Biochemist: We are designing a 63-residue minibinder against a bacterial adenine phosphoribosyltransferase.

The target sequence is MDDLNVNDYLKSHIRTVPDWPAPGVQFRDITPLLQDPRVFRVLIDAFVHRYMHPALRPDVVAGLDARGFILGSVVAYELGLGFVPIRKKGKLPFTTVEETYELEYGSATVELHTDAVKPGQRVLLIDDLIATGGTMMAGKKLLEKLGATVIEGAAIVDLPELGGSERIRATGLKLFTLVSFEGH

The starting binder is HISEADLNEEEKALLEIARNAEEKGGLEFYFEDDEDFYDFLVAYNLLPGVTLAQVKKVMKLVR

Co-folded model of the target and the binder:
Amino acid sequence: MDDLNVNDYLKSHIRTVPDWPAPGVQFRDITPLLQDPRVFRVLIDAFVHRYMHPALRPDVVAGLDARGFILGSVVAYELGLGFVPIRKKGKLPFTTVEETYELEYGSATVELHTDAVKPGQRVLLIDDLIATGGTMMAGKKLLEKLGATVIEGAAIVDLPELGGSERIRATGLKLFTLVSFEGH
Amino acid sequence: HISEADLNEEEKALLEIARNAEEKGGLEFYFEDDEDFYDFLVAYNLLPGVTLAQVKKVMKLVR
């Protein structure tokens, strides 16, 4: 373990499924990171060790629909924090706020409970993978609408050629990722 | 109700991708709703010109 870069170790356990679900796609499957208990511990610790530092410690963790719930809930638990889900429109009961983000040929809307965060709270915003960045940027706007500060976005995988990480950083949001892949 | 015979060639190609993704339950884990699947297609530049409305139409044959 100590003889290997932790990020390279995690990257080696991400499965690439060639030509799935379509020819030319190199699908980056993160499920092996969850399945092996030793790899899963290393994965979670990579985020926990960063966010336990006082300068980066959030008040609450928010996760993006739906795989951000897996990583985000475990990270929140290990940090002794609460977790709040951000979901696609219509999937949360009770009172929500919403934010619409643009797709190439349409739009999509995300929601967050009106009581999910309080003004002045520091939020860590987590997803599994950054592709276009649309849902993370919309999640940031939702949290800010409730008066919170998103201290960082975080994900396991960055796909820089798809442009999402650049777009997220252009909004002023710092983004932490563990691994990246070139060549989709 | 939409049948496969009512689809144009682009929509048939979309249906094939969706069926490949559904194999072994892949749609539920990685593409939980039609917007996720549409975002995936856009991100990977698959079937340029396909609309979210077409995705929703085709996904009725899969989900």

Where do they meet?

Structural biologist: The target offers a hydrophobic stretch including Trp20, Pro21, Val25 and Phe27, a charged region around Asp65, Arg67, Lys88 and Lys91, and a hairpin from Tyr101 to Ala108. Every structure and binding verdict here comes from computation, not measurement.

Biochemist: What does Phe29Asn + Glu32Asp + Asp39Phe do to the binder?

Structural biologist: The modelled interface deteriorates, and the variant cannot be placed reliably. Phe29, in helix 2, originally rests against target Thr31, Arg67 and Ile70. Small, polar asparagine may cover that surface poorly, although the other replacements could contribute.

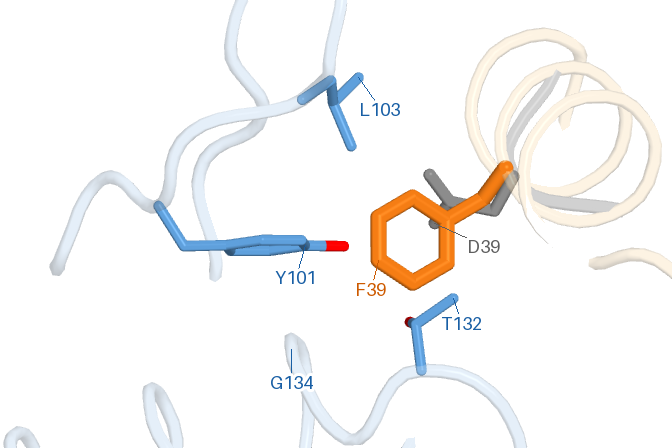
Asp39Phe is overlaid on the earlier pose near target Tyr101, Leu103 and Thr132, with the old side chain gray, the new orange and target residues blue. These views use one predicted model apiece and draw its polar contacts as dashes; a bond that most other predictions lack is treated as absent in the text.

Biochemist: And Val42Arg + Leu52Trp?

Structural biologist: That is computed to be unfavorable. Both original residues only graze the target's hairpin. Arg42 reaches target Tyr105, but Trp52 finds no lasting partner, and binder Tyr30 and Phe31 lose contacts. The added bulk may shift the binder.

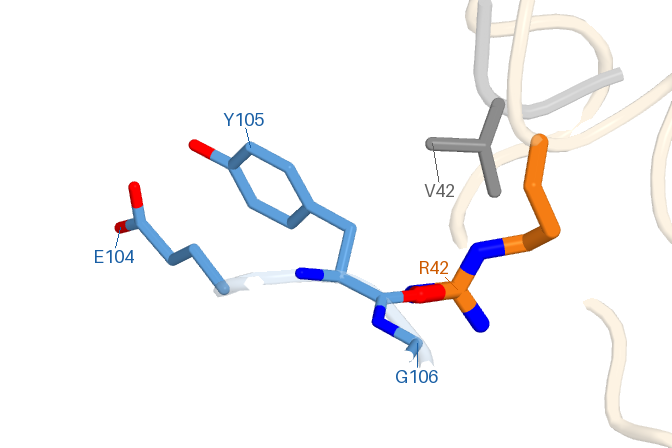
Val42Arg is shown beside target Glu104, Tyr105 and Gly106.

Biochemist: What about Asp33His + Asp39Glu?

Structural biologist: The modelled interface improves, making this the parent sequence. In the binder's loop, His33 trades salt bridges to target Lys88 and Lys91 for packing against both and a hydrogen bond to Asp65. In helix 3, where aspartate hardly touched, Glu39 hydrogen-bonds to target Tyr101 and Thr132. Removing a charge near Asp65 and extending an acid's reach could both help.

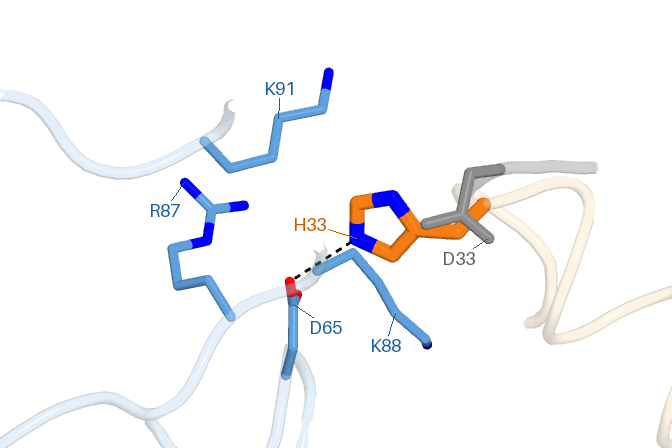
Asp33His is shown among target Asp65, Arg87, Lys88 and Lys91.

Biochemist: How does Ile17Leu + Ala43Glu compare?

Structural biologist: It is expected to be a weaker binder. Leu17, in helix 1, keeps the contacts with target Pro21 and Ala22, but binder Asn20 loses some of its hold. Glu43 presses on target Thr132 and Leu162, which alanine just brushes, perhaps an awkward setting for a charge.

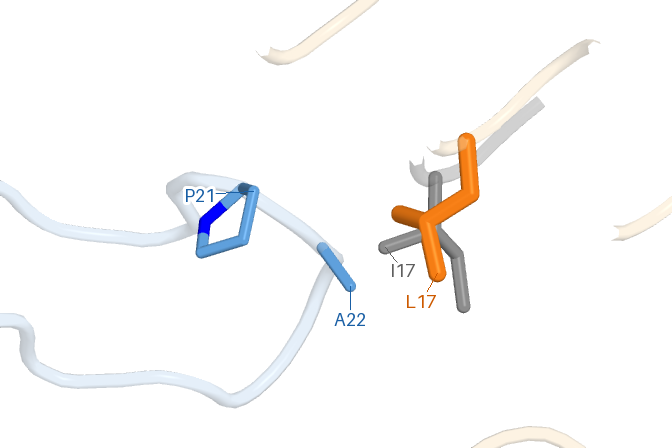
Ile17Leu is shown against target Pro21 and Ala22.

Biochemist: Asn20Thr + Tyr44Arg?

Structural biologist: The calculation favors it, and both replacements enter the parent sequence. Thr20 retains the backbone hydrogen bond to target Trp20 but drops the bond to Pro21, while binder Ala21 gains contact with Trp20. Arg44, in helix 3, gives up target Leu162, still lies against Val25 and His184, and hydrogen-bonds to the His184 backbone. That bond may outweigh the losses.

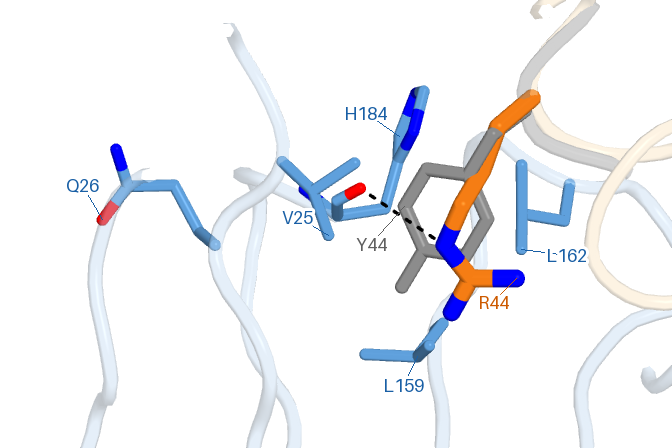
Tyr44Arg is shown near target Val25, Leu162 and His184.

Biochemist: What happens with Phe29Lys + Tyr30Phe?

Structural biologist: The modelled interface deteriorates sharply. Lys29 holds no stable contact, possibly repelled by target Arg67. Phe30 still lies against target Phe27 and Asp29 but, lacking a hydroxyl, loses the hydrogen bonds to Asp29 and the Ile30 backbone.

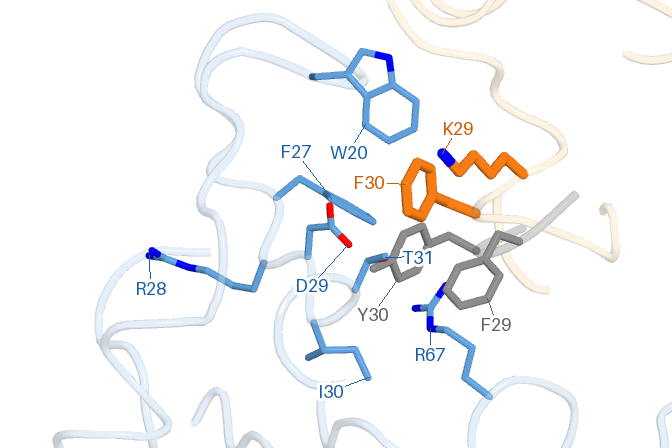
Phe29Lys + Tyr30Phe is shown near target Phe27, Asp29, Thr31 and Arg67.

Biochemist: And His33Phe + Arg44Asn?

Structural biologist: It is strongly disfavored by the calculation. Phe33 reaches additional target residues, including Val110 and Thr135, but cannot hydrogen-bond to Asp65. The shorter Asn44 keeps target Val25 and loses His184. Extra packing apparently does not replace those polar contacts.

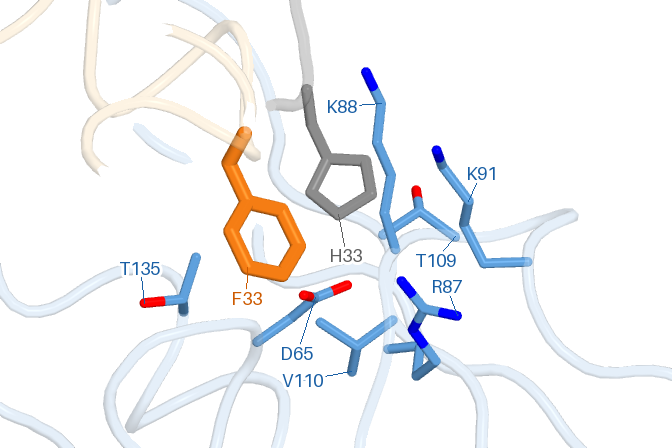
His33Phe is shown among target Asp65, Lys88, Val110 and Thr135.

Biochemist: What of Tyr30Glu + Phe40Lys?

Structural biologist: This is expected to be a much weaker binder, with no dependable placement. In the parent sequence, both rings contact target Phe27, and Phe40 also covers Pro21 and Val25. Charges probably suit that hydrophobic surface poorly, and Glu30 would face target Asp29.

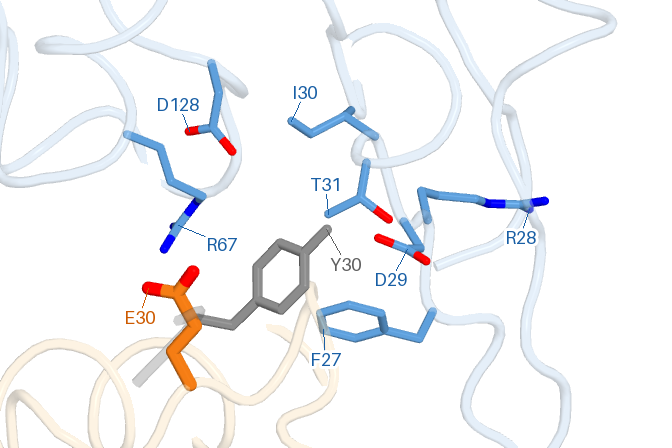
Tyr30Glu is overlaid on the earlier pose near target Phe27, Asp29 and Arg67.

Biochemist: Suppose we take His33Asp + Glu39Asp.

Structural biologist: That is computed to be highly unfavorable. Asp33 regains its lysine salt bridges but sits close to the target's like-charged Asp65. Asp39 keeps target Tyr101 while losing Thr132 and Leu103. This reversal supports the earlier pair without separating their contributions.

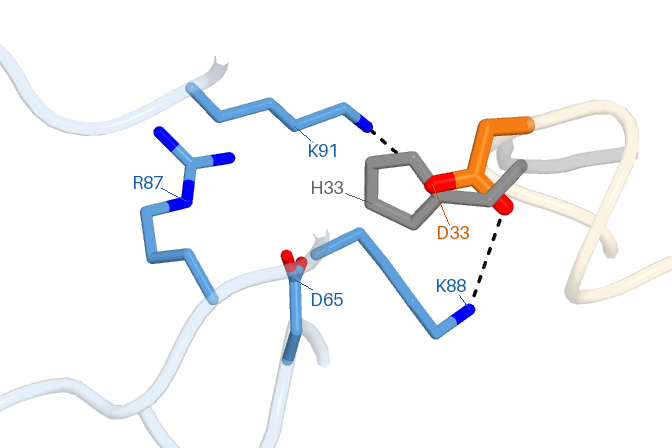
His33Asp is shown beside target Asp65, Lys88 and Lys91.

Biochemist: Glu35Lys + Thr51Val?

Structural biologist: The modelled interface deteriorates greatly, leaving the binder's position uncertain. In the parent sequence, Glu35 touches target Ala108 and the loop residue Thr51 touches Tyr105. Those modest contacts do not explain so large an effect.

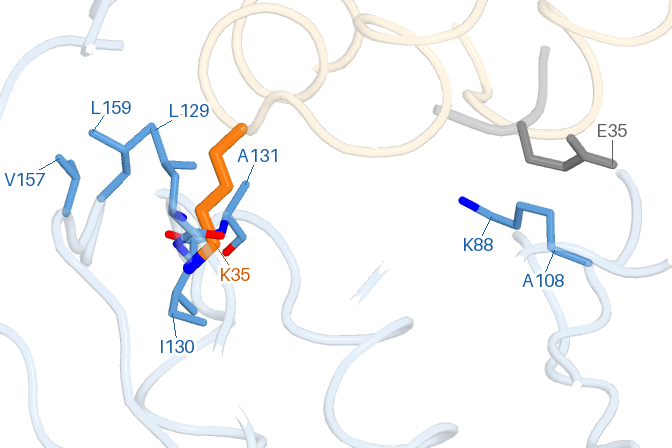
Glu35Lys is overlaid on the earlier pose near target Lys88 and Ala108.

Biochemist: How about Ile17Ala + His33Asp + Leu52Pro?

Structural biologist: The calculation strongly disfavors it and yields no trustworthy arrangement. Alanine offers target Pro21 less surface, and aspartate returns a charge near Asp65. Proline might distort helix 4, where Leu52 makes a backbone hydrogen bond with target Tyr105.

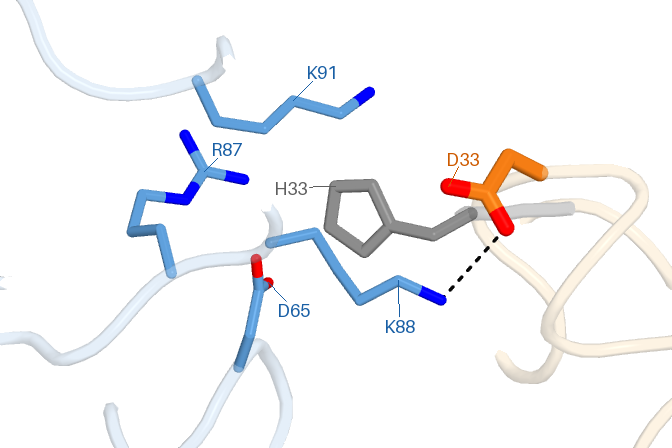
His33Asp is shown with target Asp65, Arg87, Lys88 and Lys91.

Biochemist: And Phe29Gln + Asp36Glu?

Structural biologist: A far weaker binder is expected. Gln29 keeps none of phenylalanine's contacts. Glu36, in helix 3, loses the salt bridge to target Lys88 and approaches Asp65, where repulsion is plausible. Helix 1 also loses contacts with target Pro21.

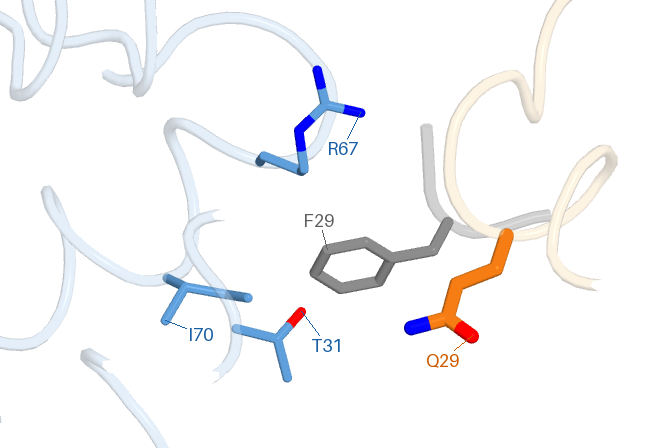
Phe29Gln is shown near target Thr31, Arg67 and Ile70.

Biochemist: What does Phe29Asn + Tyr38Leu + Leu46Phe give?

Structural biologist: A large deterioration of the modelled interface, with no credible docking. Besides the ring at 29, it removes Tyr38, which lies on target Leu103 and Tyr105 and hydrogen-bonds to the latter's backbone. Leucine's side chain cannot make that bond. Phe46 might also crowd target Ala22 and Val25, which Leu46 touches.

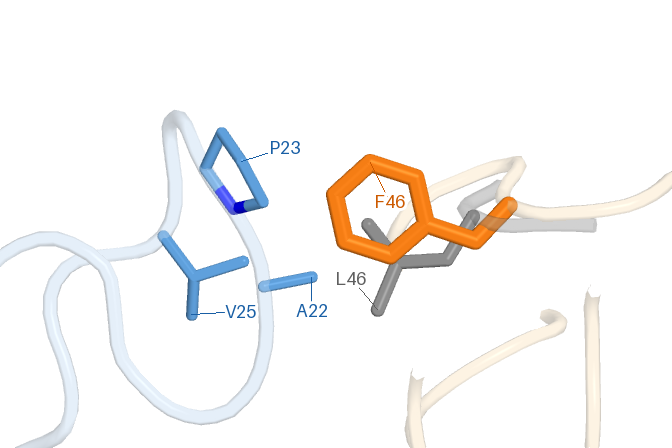
Leu46Phe is shown near target Ala22, Pro23 and Val25.

Biochemist: Lys24Gly + Glu32Pro + Val50Ile?

Structural biologist: This is computed to be favorable and becomes the parent sequence. Proline removes an acid near target Asp65, at the cost of a salt bridge to Arg87, and may stiffen the binder's loop. Positions 24 and 50 have little target contact before or after. Binder Glu39 regains packing on Tyr101 but loses Thr132, and Leu46 loses its contacts. Relieved repulsion is plausible, but no replacement is isolated.

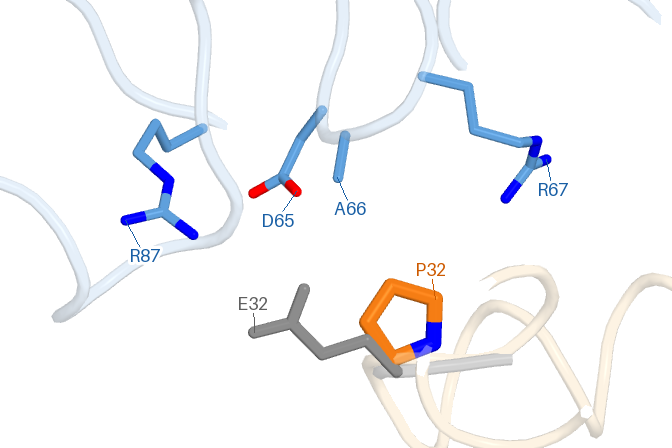
Glu32Pro is shown near target Asp65, Arg67 and Arg87.

Biochemist: What about Tyr30Phe + Glu35Val?

Structural biologist: It is disfavored by the calculation. Phe30 again lacks the hydroxyl's hydrogen bonds, while Val35 touches target Lys88 instead of Ala108. Binder Tyr38 and Leu52 also lose contacts with target Tyr105. Keeping the ring alone seems insufficient.

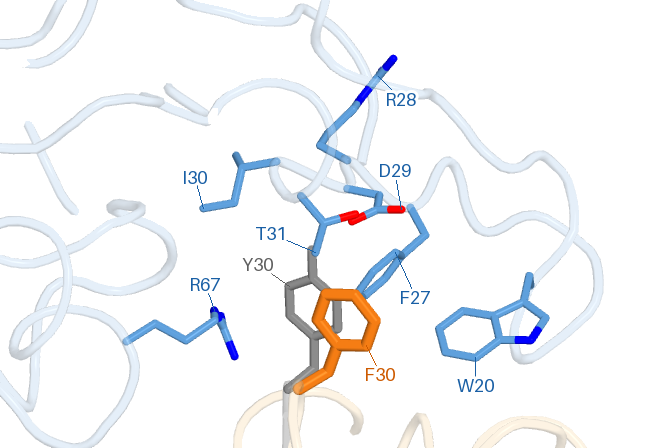
Tyr30Phe is shown beside target Phe27, Asp29 and Ile30.

Biochemist: And Phe29Leu + Asp36Glu?

Structural biologist: The modelled interface deteriorates. Leu29 preserves the backbone hydrogen bond to target Arg67 but not the ring's packing, and Glu36 switches its salt bridge from Lys88 to Arg67. Hydrophobicity at 29 may be insufficient without phenylalanine's size and shape.

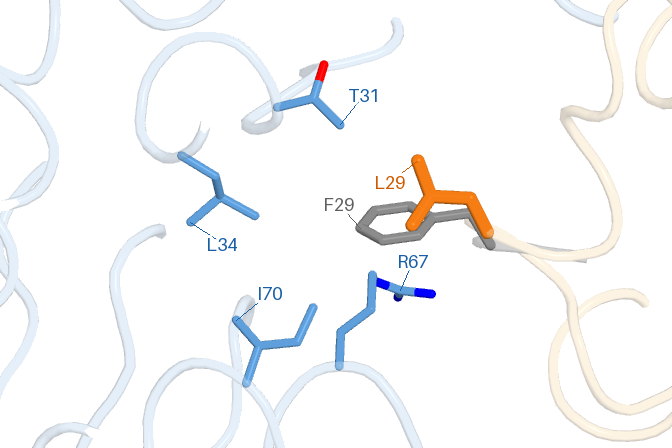
Phe29Leu is shown near target Thr31, Arg67 and Ile70.

Biochemist: Tyr38Arg + Glu39Met?

Structural biologist: That is computed to be very unfavorable. Arg38 still hydrogen-bonds to the target's Tyr105 backbone but loses the ring's packing. Met39 touches Tyr105 while abandoning Tyr101 and Leu103. The hairpin appears to need both packing and hydrogen bonds.

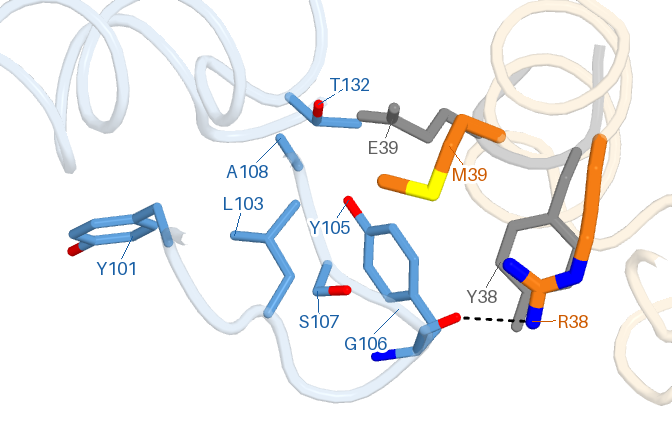
Tyr38Arg + Glu39Met is shown against target Tyr101, Leu103 and Tyr105.

Biochemist: How does Phe31Met + His33Glu + Val42Ala fare?

Structural biologist: Weaker binding is expected. Glu33 forms a salt bridge with target Lys91 but loses the Asp65 hydrogen bond, and Ala42 no longer reaches Glu104. Position 31 makes only glancing contact either way. An acid again seems less suitable than histidine at 33.

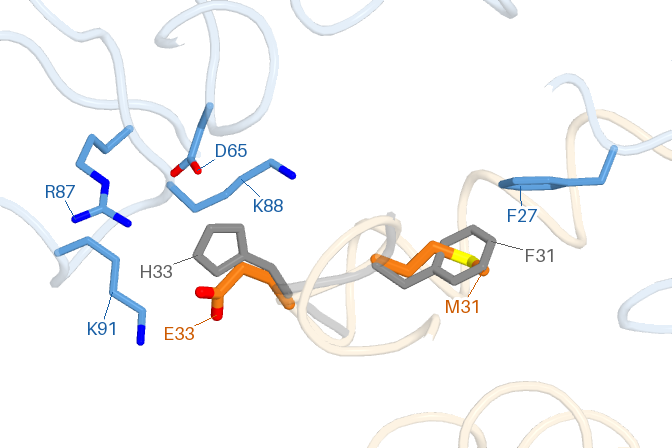
Phe31Met + His33Glu is shown near target Phe27, Asp65, Lys88 and Lys91.

Biochemist: Which design is best overall?

Structural biologist: The one carrying Asn20Thr + Lys24Gly + Glu32Pro + Asp33His + Asp39Glu + Tyr44Arg + Val50Ile. It is expected to be a much stronger binder than the start, and its interface is confidently predicted.

Its sequence is HISEADLNEEEKALLEIARTAEEGGGLEFYFPHDEDFYEFLVARNLLPGITLAQVKKVMKLVR

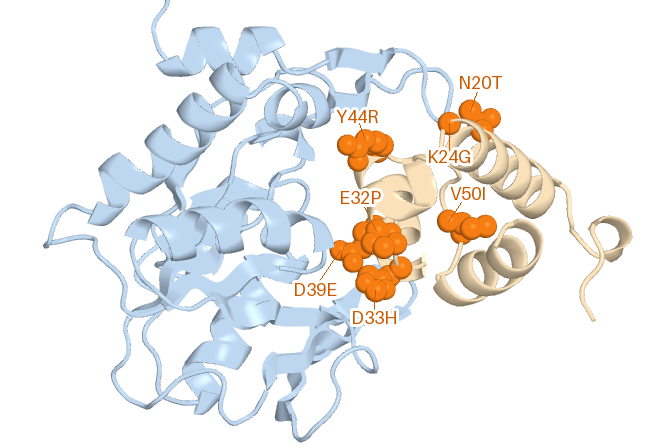
The final complex has the target in pale blue and the binder in pale orange, with side chains that differ from the start as orange spheres.

Biochemist: So what does this target want?

Structural biologist: The predictions favor an aromatic framework on the binder: Phe29 against target Thr31, Arg67 and Ile70; Tyr30 on Phe27, with its hydroxyl bonded to Asp29; Tyr38 on Leu103 and Tyr105; and Phe40 over Pro21, Val25 and Phe27. Around it, they favor polar side chains of suitable reach: His33 for target Asp65, Asp36 for Lys88, Glu39 for Tyr101 and Arg44 for the His184 backbone.

They disfavor exchanging those rings for charged or smaller side chains, and placing acids close to target Asp65, even where salt bridges are available. Because the replacements come in groups, each single-position preference remains an inference.